Substitutions in a nanobody designed against an endonuclease

The target is an endonuclease, or possibly one domain of it, with the sequence: MIHPKLEIVPTDSCIEWTGAHHKNGYGVISLNRKVAHELGVSRVQFVHRASYMQHKGPIPSGLVVRHTCDNKRCYNPEHLLLGTQKDNADDAVERGLSKRN

The starting nanobody, numbered sequentially along its chain, is: QVQLVESGGGLVQAGGSLRLSCAASGFSFSKFNPRWYRQAPGKEREWVAAIYPYNGKTYYADSVKGRFTISRDNAKNTVYLQMNSLKPEDTAVYYCNVRGNEILDGNSDYWGQGTQVTVSA

Predicted structure:
């Protein structure tokens, strides 16, 4: 389990993050230090990336997590999929936050 | 080539049971999150159930919780929907679906052709 706030029922509707967000509009979440260390990531993560990792597994190097719903604060894993870095500028910012080793 | 083929639909009296199957080819259910949807005549397609293979968790719409069970058989690359205590309101075409979360398969949804379930009063 990555974070208890990510334990949600993944219905078809958007599930919107109500906590902190980055200036680019994506939700942000702080991980426990032991969890971040085990994952090899920074403690501050985009919520949608953390939700993907909790429900769907590791994010392969070079890929980003994209929304199918166009709601930057949505963290419903039903609305999250992997994509390439040729996607929009917001996914490129997401990758910058997730690269910690 | 991704293919999904549903089977096991039919006519059943209220209170009865059916088991739907969804056989997959061209990918493995161990890497994708299979889902069941249904569509009654004149209604929008609605989500019914999902299984997340990575964490092994299952989820259900409130209207079917406690009556339906999604499961999988990795050896057969098949997903099931066990439907118990069926009601006339469960009458619909049932579809299985996977959403691509691998770059090679793109971002597209993959749907089966559906199987009809009819529950008589």
């Amino acid at each position: 389990m990555i974070h208890p706030k990510l334990e949600i029922v993944p219905t078809d509707s958007c599930i919107e993050w109500t906590g902190a967000h980055h200036k680019n509009g994506y939700g942000v979440i702080s991980l426990n230090r032991k969890v971040a260390h085990e994952l090899g990531v920074s403690r501050v993560q985009f919520v949608h990336r953390a939700s993907y990792m909790q429900h769907k597994g590791p994010i392969p190097s070079g890929l980003v997590v994209r929304h199918t719903c166009d709601n930057k604060r949505c963290y419903n894993p039903e609305h999250l999929l992997l994509g390439t870095q040729k996607d929009n500028a917001d996914d490129a910012v997401e990758r910058g936050l997730s690269k910690r080793n | 080539q991704v293919q999904l083929v549903e089977s096991g639909g039919g006519l059943v009296q209220a209170g009865g049971s059916l088991r739907l199957s969804c056989a997959a080819s061209g990918f493995s259910f161990s890497k994708f999150n299979p889902r069941w949807y249904r569509q009654a005549p004149g209604k929008e397609r609605e989500w019914v159930a999902a299984i997340y293979p990575y964490n092994g968790k299952t989820y259900y719409a409130d209207s079917v919780k406690g009556r339906f069970t999604i499961s999988r058989d990795n050896a057969k690359n098949t997903v099931y929907l066990q439907m118990n205590s069926l009601k006339p309101e469960d009458t619909a075409v049932y579809y299985c679906n996977v959403r691509g979360n691998e770059i090679l398969d793109g971002n597209s949804d993959y749907w089966g052709q559906g199987t009809q379930v009819t529950v008589s009063a």

All structures and binding effects described here are computed predictions, and none has been measured.

The first trial makes Asn55Arg and Asn107Phe in the binder. Think of this pair as a predicted downgrade to binding. Asn107 in CDR3 rests against target Leu81, whereas Phe107 finds no lasting partner. In CDR2, position 55 goes from grazing target Gln54 and His55 to grazing Met1, and neighboring contacts reshuffle. Losing the Leu81 contact may contribute, but the two effects cannot be separated. The starting design remains the template.

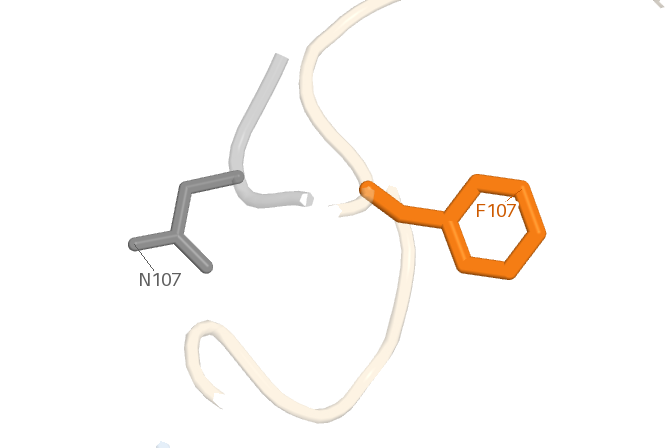
Asn107Phe, with the old binder laid onto the new pose, has no target residue near enough to draw; close-ups show old side chains gray, new ones orange and target residues blue. In every panel, a dashed line is a polar contact in that particular model; the text goes by what most predictions agree on, which may be fewer bonds.

In this binder, Tyr54Leu, Tyr59Arg and Gly100Arg together sharply reduce predicted binding. In the template's CDR2, Tyr54 lies along target His55 through Pro58 and Tyr59 covers target Val9 and Pro10, while Gly100 in CDR3 only brushes target Leu81. The variant cannot be placed reliably, plausibly because two broad aromatic surfaces disappear at once.

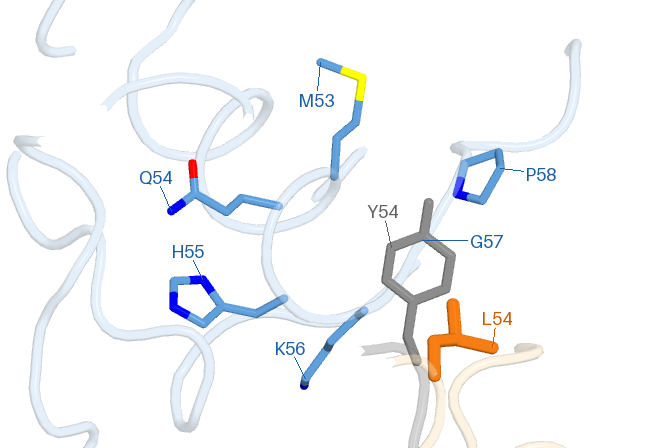
Tyr54Leu, laid onto the template's pose, beside target Met53 through Pro58.

The verdict on Asn55Thr, Asn101Asp and Asn107Arg is improved predicted binding. Thr55 settles against target His55, which the asparagine only skimmed. Asp101 in CDR3 turns a glancing approach into contact with target Leu81 and a hydrogen bond to the Leu82 backbone, a natural role for a carboxylate. Arg107 gives up its predecessor's Leu81 contact. The firmer contacts at 55 and 101 may outweigh that loss. All three substitutions enter the template.

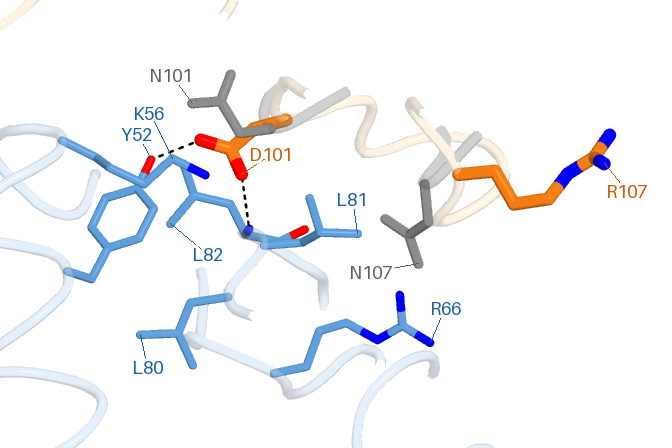
Asn101Asp and Asn107Arg with target Tyr52, Lys56, Arg66 and Leu80 through Leu82.

Think of Arg99Ser with Ile103Val as a major downgrade to predicted binding. Both shorten CDR3 side chains that reach the target: Arg99 hydrogen-bonds to the backbone of target Glu78, and Ile103 leans on target Leu63. No dependable complex emerges, perhaps because the smaller residues fall short of those partners.

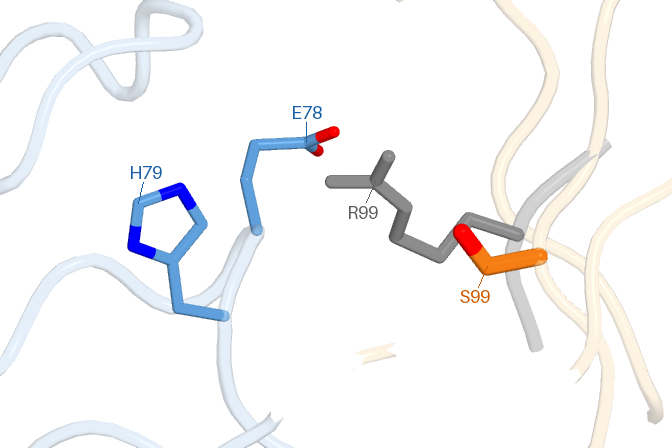
Arg99Ser, laid onto the template's pose, near target Glu78 and His79.

In this binder, Asp101Glu with Leu104Ser greatly weakens predicted binding and leaves the docking uncertain. Glutamate keeps the charge of Asp101 but adds a methylene, which could spoil the fit against target Leu81 and the Leu82 backbone. Leu104 has no regular target partner, so any effect there would probably be indirect.

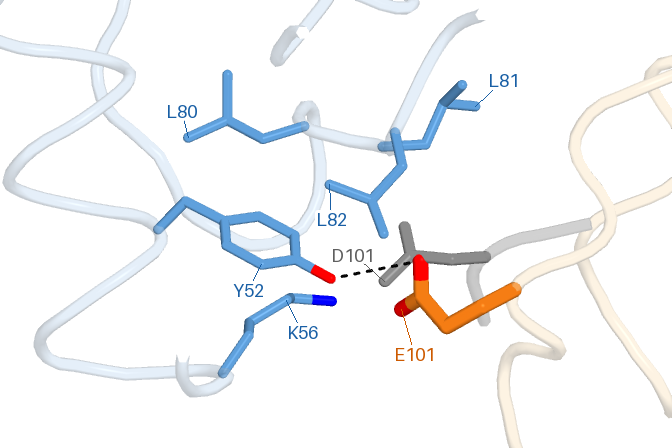
Asp101Glu with target Tyr52, Lys56 and Leu80 through Leu82.

The verdict on Tyr52Asn with Ser108Lys is much poorer predicted binding, without a credible pose. Binder Tyr52 in CDR2 nestles among target Pro10, His55, Lys56, Pro77 and Glu78, hydrogen-bonding to both the side chain and backbone of Glu78. Asparagine is polar but lacks the ring's reach and area. Ser108 holds no steady contact, making position 52 the likelier cause.

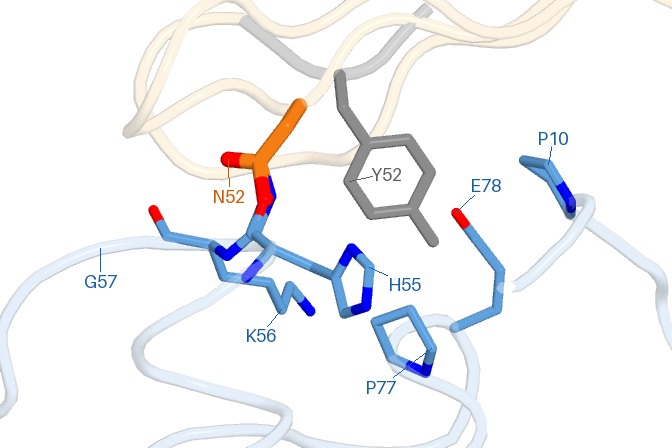
Tyr52Asn amid target Pro10, His55, Lys56, Gly57, Pro77 and Glu78.

Think of Tyr59Phe with Arg99Glu as a steep predicted downgrade to binding. Phenylalanine keeps the ring that covers target Val9 and Pro10, losing only the hydroxyl. Glutamate, however, replaces a hydrogen-bond donor with a negative charge beside target Glu78. Repulsion is a reasonable inference, though the variant yields no trustworthy structure to check.

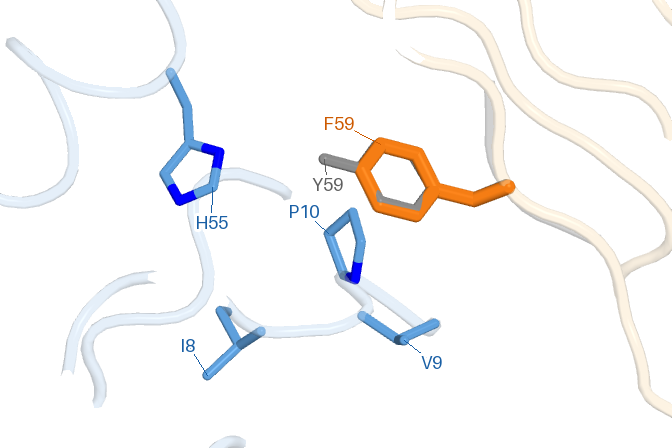
Tyr59Phe, laid onto the template's pose, near target Ile8, Val9, Pro10 and His55.

In this binder, Asn33Gln, Tyr59Leu and Gly106Asp lower predicted binding severely, and no clear pose results. Asn33 in CDR1 only skirts target Lys56 and Glu78, and Gly106 in CDR3 has no stable partner. Leu59 stays hydrophobic but may cover target Val9 and Pro10 less well than a flat ring. Replacing the glycine could also restrict the loop.

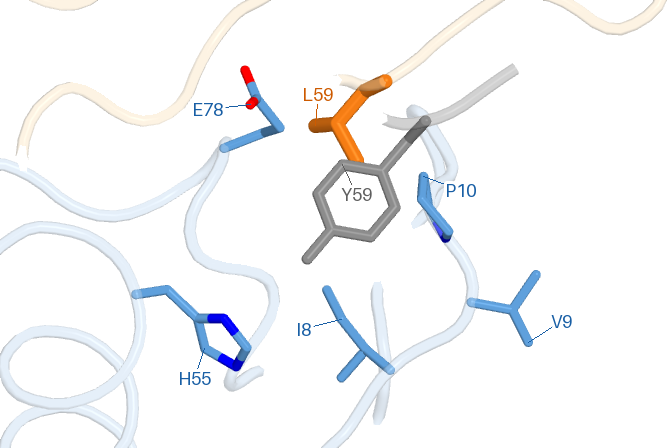
Tyr59Leu with target Ile8, Val9, Pro10, His55 and Glu78.

The verdict on Tyr52Leu, Tyr59Ile and Asp101Trp is a large drop in predicted binding. Both rings that meet target Pro10 become aliphatic, and Leu52 cannot hydrogen-bond to target Glu78. Tryptophan puts bulk where a small carboxylate engaged the target's Leu82 backbone. Any of these could explain why the complex is no longer modelled with confidence.

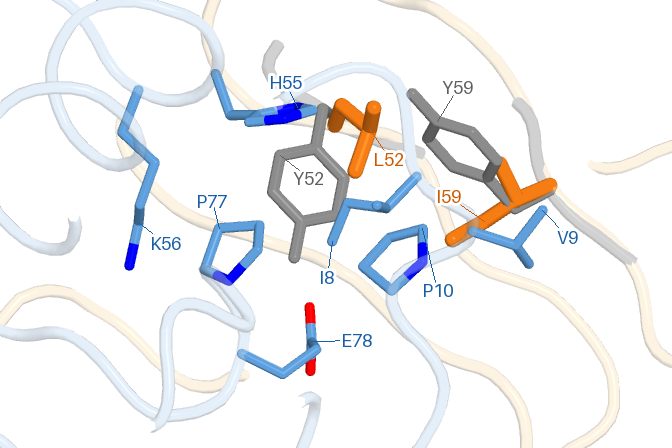
Tyr52Leu and Tyr59Ile, laid onto the template's pose, near target Val9, Pro10, His55, Lys56, Pro77 and Glu78.

Think of Asn33Asp, Thr55Ser and Arg99Lys as a heavy downgrade to predicted binding, with no settled pose. Serine lacks the methyl group that may help Thr55 sit against target His55. Lysine preserves the charge at 99 but not arginine's branched hydrogen-bonding head, and Asp33 introduces an acid near target Glu78. Individually conservative changes may add up here.

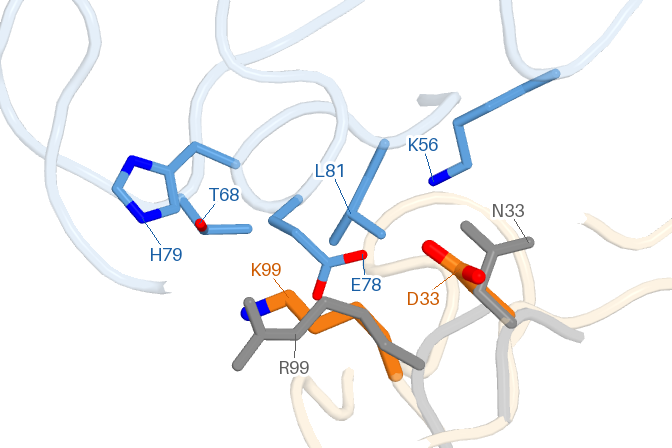
Arg99Lys and Asn33Asp, laid onto the template's pose, near target Lys56, Thr68, Glu78, His79 and Leu81.

In this binder, Asn33Asp with Arg99Asn cuts predicted binding drastically. Asparagine is probably too short to reproduce the bond from Arg99 to the target's Glu78 backbone. The pair also removes a positive charge and adds a negative one near that glutamate, which may explain the lack of a convincing pose.

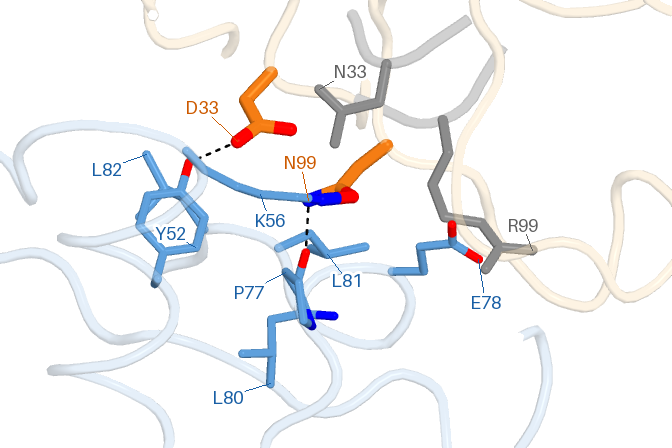
Arg99Asn and Asn33Asp with target Lys56, Pro77, Glu78 and Leu80 through Leu82.

The verdict on Tyr52Lys with Tyr59Arg is far weaker predicted binding, and the binder's placement is unresolved. Flexible cations replace the rings lying against target Val9, Pro10 and Pro77. Although lysine could in principle pair with target Glu78, it would also approach Lys56, and this patch seems to prefer aromatic surface.

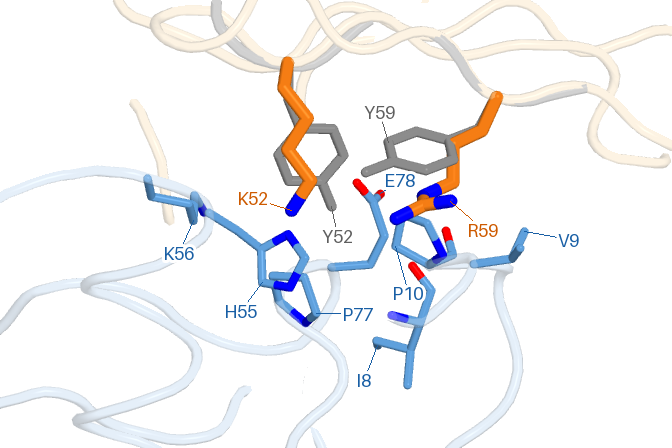
Tyr52Lys and Tyr59Arg, laid onto the template's pose, near target Val9, Pro10, His55, Lys56, Pro77 and Glu78.

Think of Thr55Asp with Gly106Ser as a pronounced downgrade to predicted binding. Aspartate puts a charge where threonine rests on target His55, while Ser106 replaces a glycine with no consistent target contact. Poorer packing or altered CDR3 flexibility could be responsible, but no reliable pose is available to distinguish them.

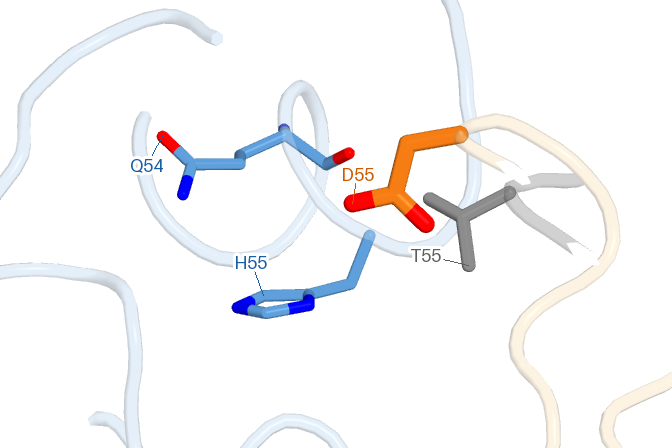
Thr55Asp beside target Gln54 and His55.

In this binder, Pro53Ser with Leu104Gly boosts predicted binding. Neither position holds a steady target contact before or after. Elsewhere, framework Trp47 picks up target Asp12 as Tyr37 lets go of it, and binder Arg35 and Arg99 come near the like-charged target Lys56. These contacts do not explain the gain; extra freedom in CDR2 and CDR3 is one possibility. Both substitutions join the template.

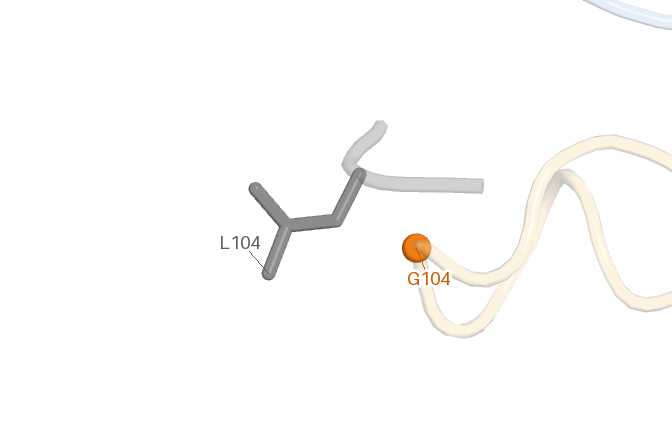
Leu104Gly, with the old binder laid onto the new pose and no target residue near enough to draw.

The verdict on Tyr52Phe, Arg99Leu and Arg107Tyr is greatly reduced predicted binding, with no dependable docking. Phe52 keeps the ring but loses the hydroxyl, and Leu99 has no polar group, so both side chains lose their means of hydrogen-bonding to target Glu78. Arg107, which in this template touches target Asp87 near Arg66, also goes. Weakened bonding around Glu78 is a plausible cause.

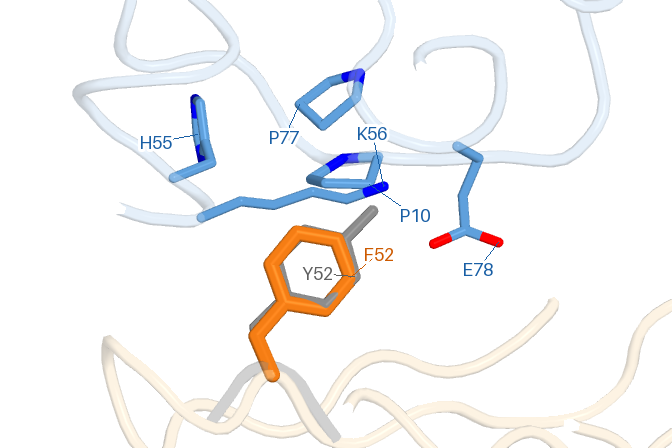
Tyr52Phe, laid onto the template's pose, amid target Pro10, His55, Lys56, Pro77 and Glu78.

Think of Asn33Arg, Arg35Asn and Tyr59Phe as a severe predicted downgrade to binding. Arg35 in CDR1 forms a salt bridge with target Glu78 that asparagine cannot make. An arginine at 33, where the template just brushes target Lys56, does not rescue a confident complex. The lost bridge is a likely culprit, although Phe59, over target Val9 and Pro10, is not cleared.

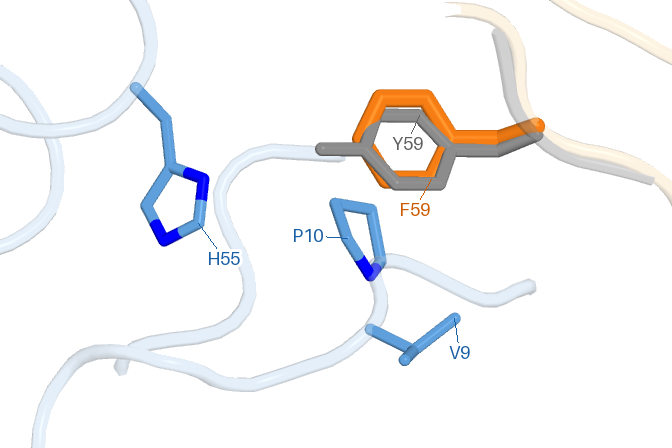
Tyr59Phe, laid onto the template's pose, near target Val9, Pro10 and His55.

In this binder, Gly100Lys with Asp105Arg strengthens predicted binding. Neither CDR3 position engages the target steadily, before or after, but the pose shifts. Binder Tyr37 regains its hydrogen bond to target Asp12, Trp47 trades Asp12 for Val9, and Arg35 moves clear of target Lys56. Binder Tyr52 loses its bond to the Glu78 backbone, while Arg99 now forms salt bridges with target Asp12 and Glu78. The benefit appears indirect, perhaps through loop shape or added positive charge. Both substitutions are carried into the template.

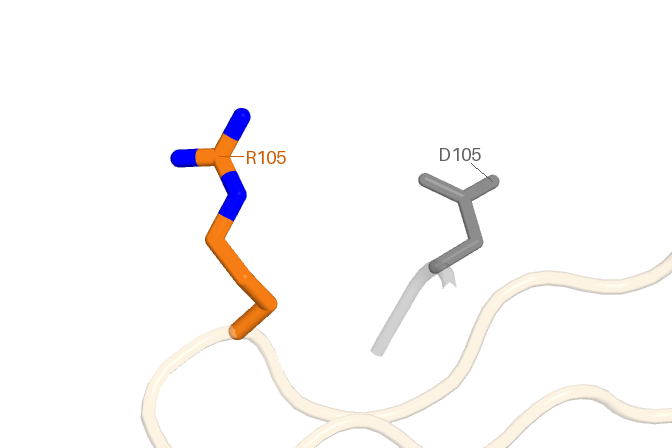
Asp105Arg, with the old binder laid onto the new pose and no target residue near enough to draw.

The verdict on Lys57His with Arg99Tyr is a large loss of predicted binding. Lys57 in CDR2 forms a salt bridge with target Glu7, whereas His57 only grazes target Gln54 and His55. Tyr99 touches and hydrogen-bonds to target Glu78 but forfeits the salt bridges to it and Asp12. Binder Thr55 and Tyr59 gain hydrogen bonds to target His55, which apparently cannot make up for the lost charge pairs.

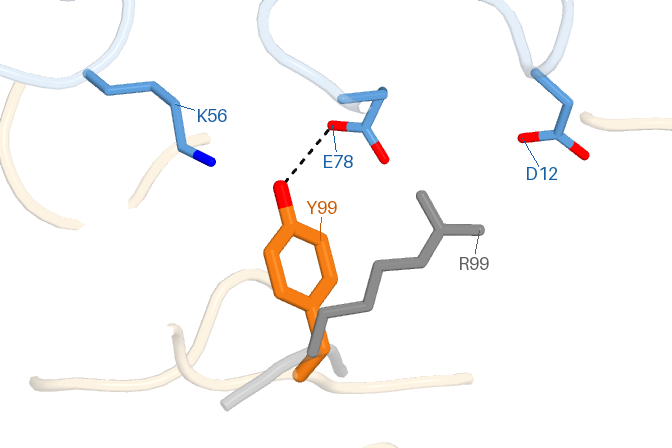
Arg99Tyr with target Asp12, Lys56 and Glu78.

Think of Asn33Gly, Arg35Tyr and Thr55Gly as a deep downgrade to predicted binding, leaving the pose in doubt. Tyrosine cannot replace the salt bridge from Arg35 to target Glu78, and Gly55 has no side chain to set against target His55. Asn33 only skims target Lys56, so the other two changes are the more obvious suspects.

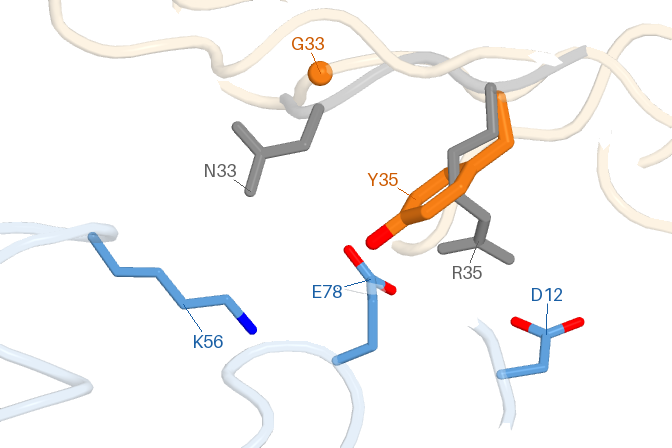
Arg35Tyr and Asn33Gly, laid onto the template's pose, near target Asp12, Lys56 and Glu78.

The best design overall comes from the seventeenth trial and carries Pro53Ser, Asn55Thr, Gly100Lys, Asn101Asp, Leu104Gly, Asp105Arg and Asn107Arg. It is predicted to bind far better than the start, with a confidently modelled interface.

Its sequence is: QVQLVESGGGLVQAGGSLRLSCAASGFSFSKFNPRWYRQAPGKEREWVAAIYSYTGKTYYADSVKGRFTISRDNAKNTVYLQMNSLKPEDTAVYYCNVRKDEIGRGRSDYWGQGTQVTVSA

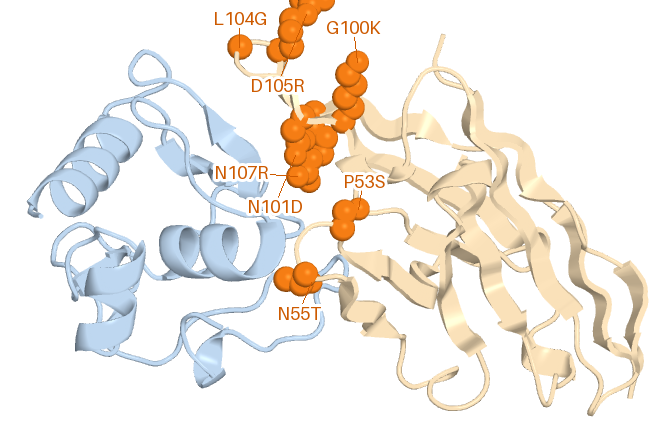
The final complex, with the target pale blue, the binder pale orange and side chains that differ from the start as orange spheres.

The predictions favor a binder that meets the target's acidic residues with positive charge: Arg35 for Glu78, Arg99 for Asp12 and Glu78, and Lys57 for Glu7. They also favor aromatic cover on the neighboring loops and helix. Binder Tyr52 lies among target Pro10, His55, Lys56 and Pro77 while hydrogen-bonding to Glu78, Tyr54 spans target His55 through Pro58, and Tyr59 covers target Val9 and Pro10. The framework contributes too, with Tyr37 bonding to target Asp12 and Trp47 against Val9 and Thr11.

Around this core, the favored design has a compact threonine at 55 against target His55, a short aspartate at 101 beside target Leu81, and a hydrophobic isoleucine at 103 on target Leu63 and Leu82. Its Arg107 donates hydrogen bonds to the target backbone at Glu78 and Leu80, despite lying near Lys56. Binder positions 53, 100, 104 and 105 make no steady contact, yet changes there accompany predicted gains, so they look like useful places to tune the loops.

The predictions argue against replacing Arg35, Arg99 or the CDR2 tyrosines, even with similar residues, and against adding acids near target Glu78 or replacing binder Gly106. Every trial combines substitutions, so these preferences are inferences, best supported at Tyr52, Tyr59 and Arg99, where varied replacements all accompany large losses in predicted binding.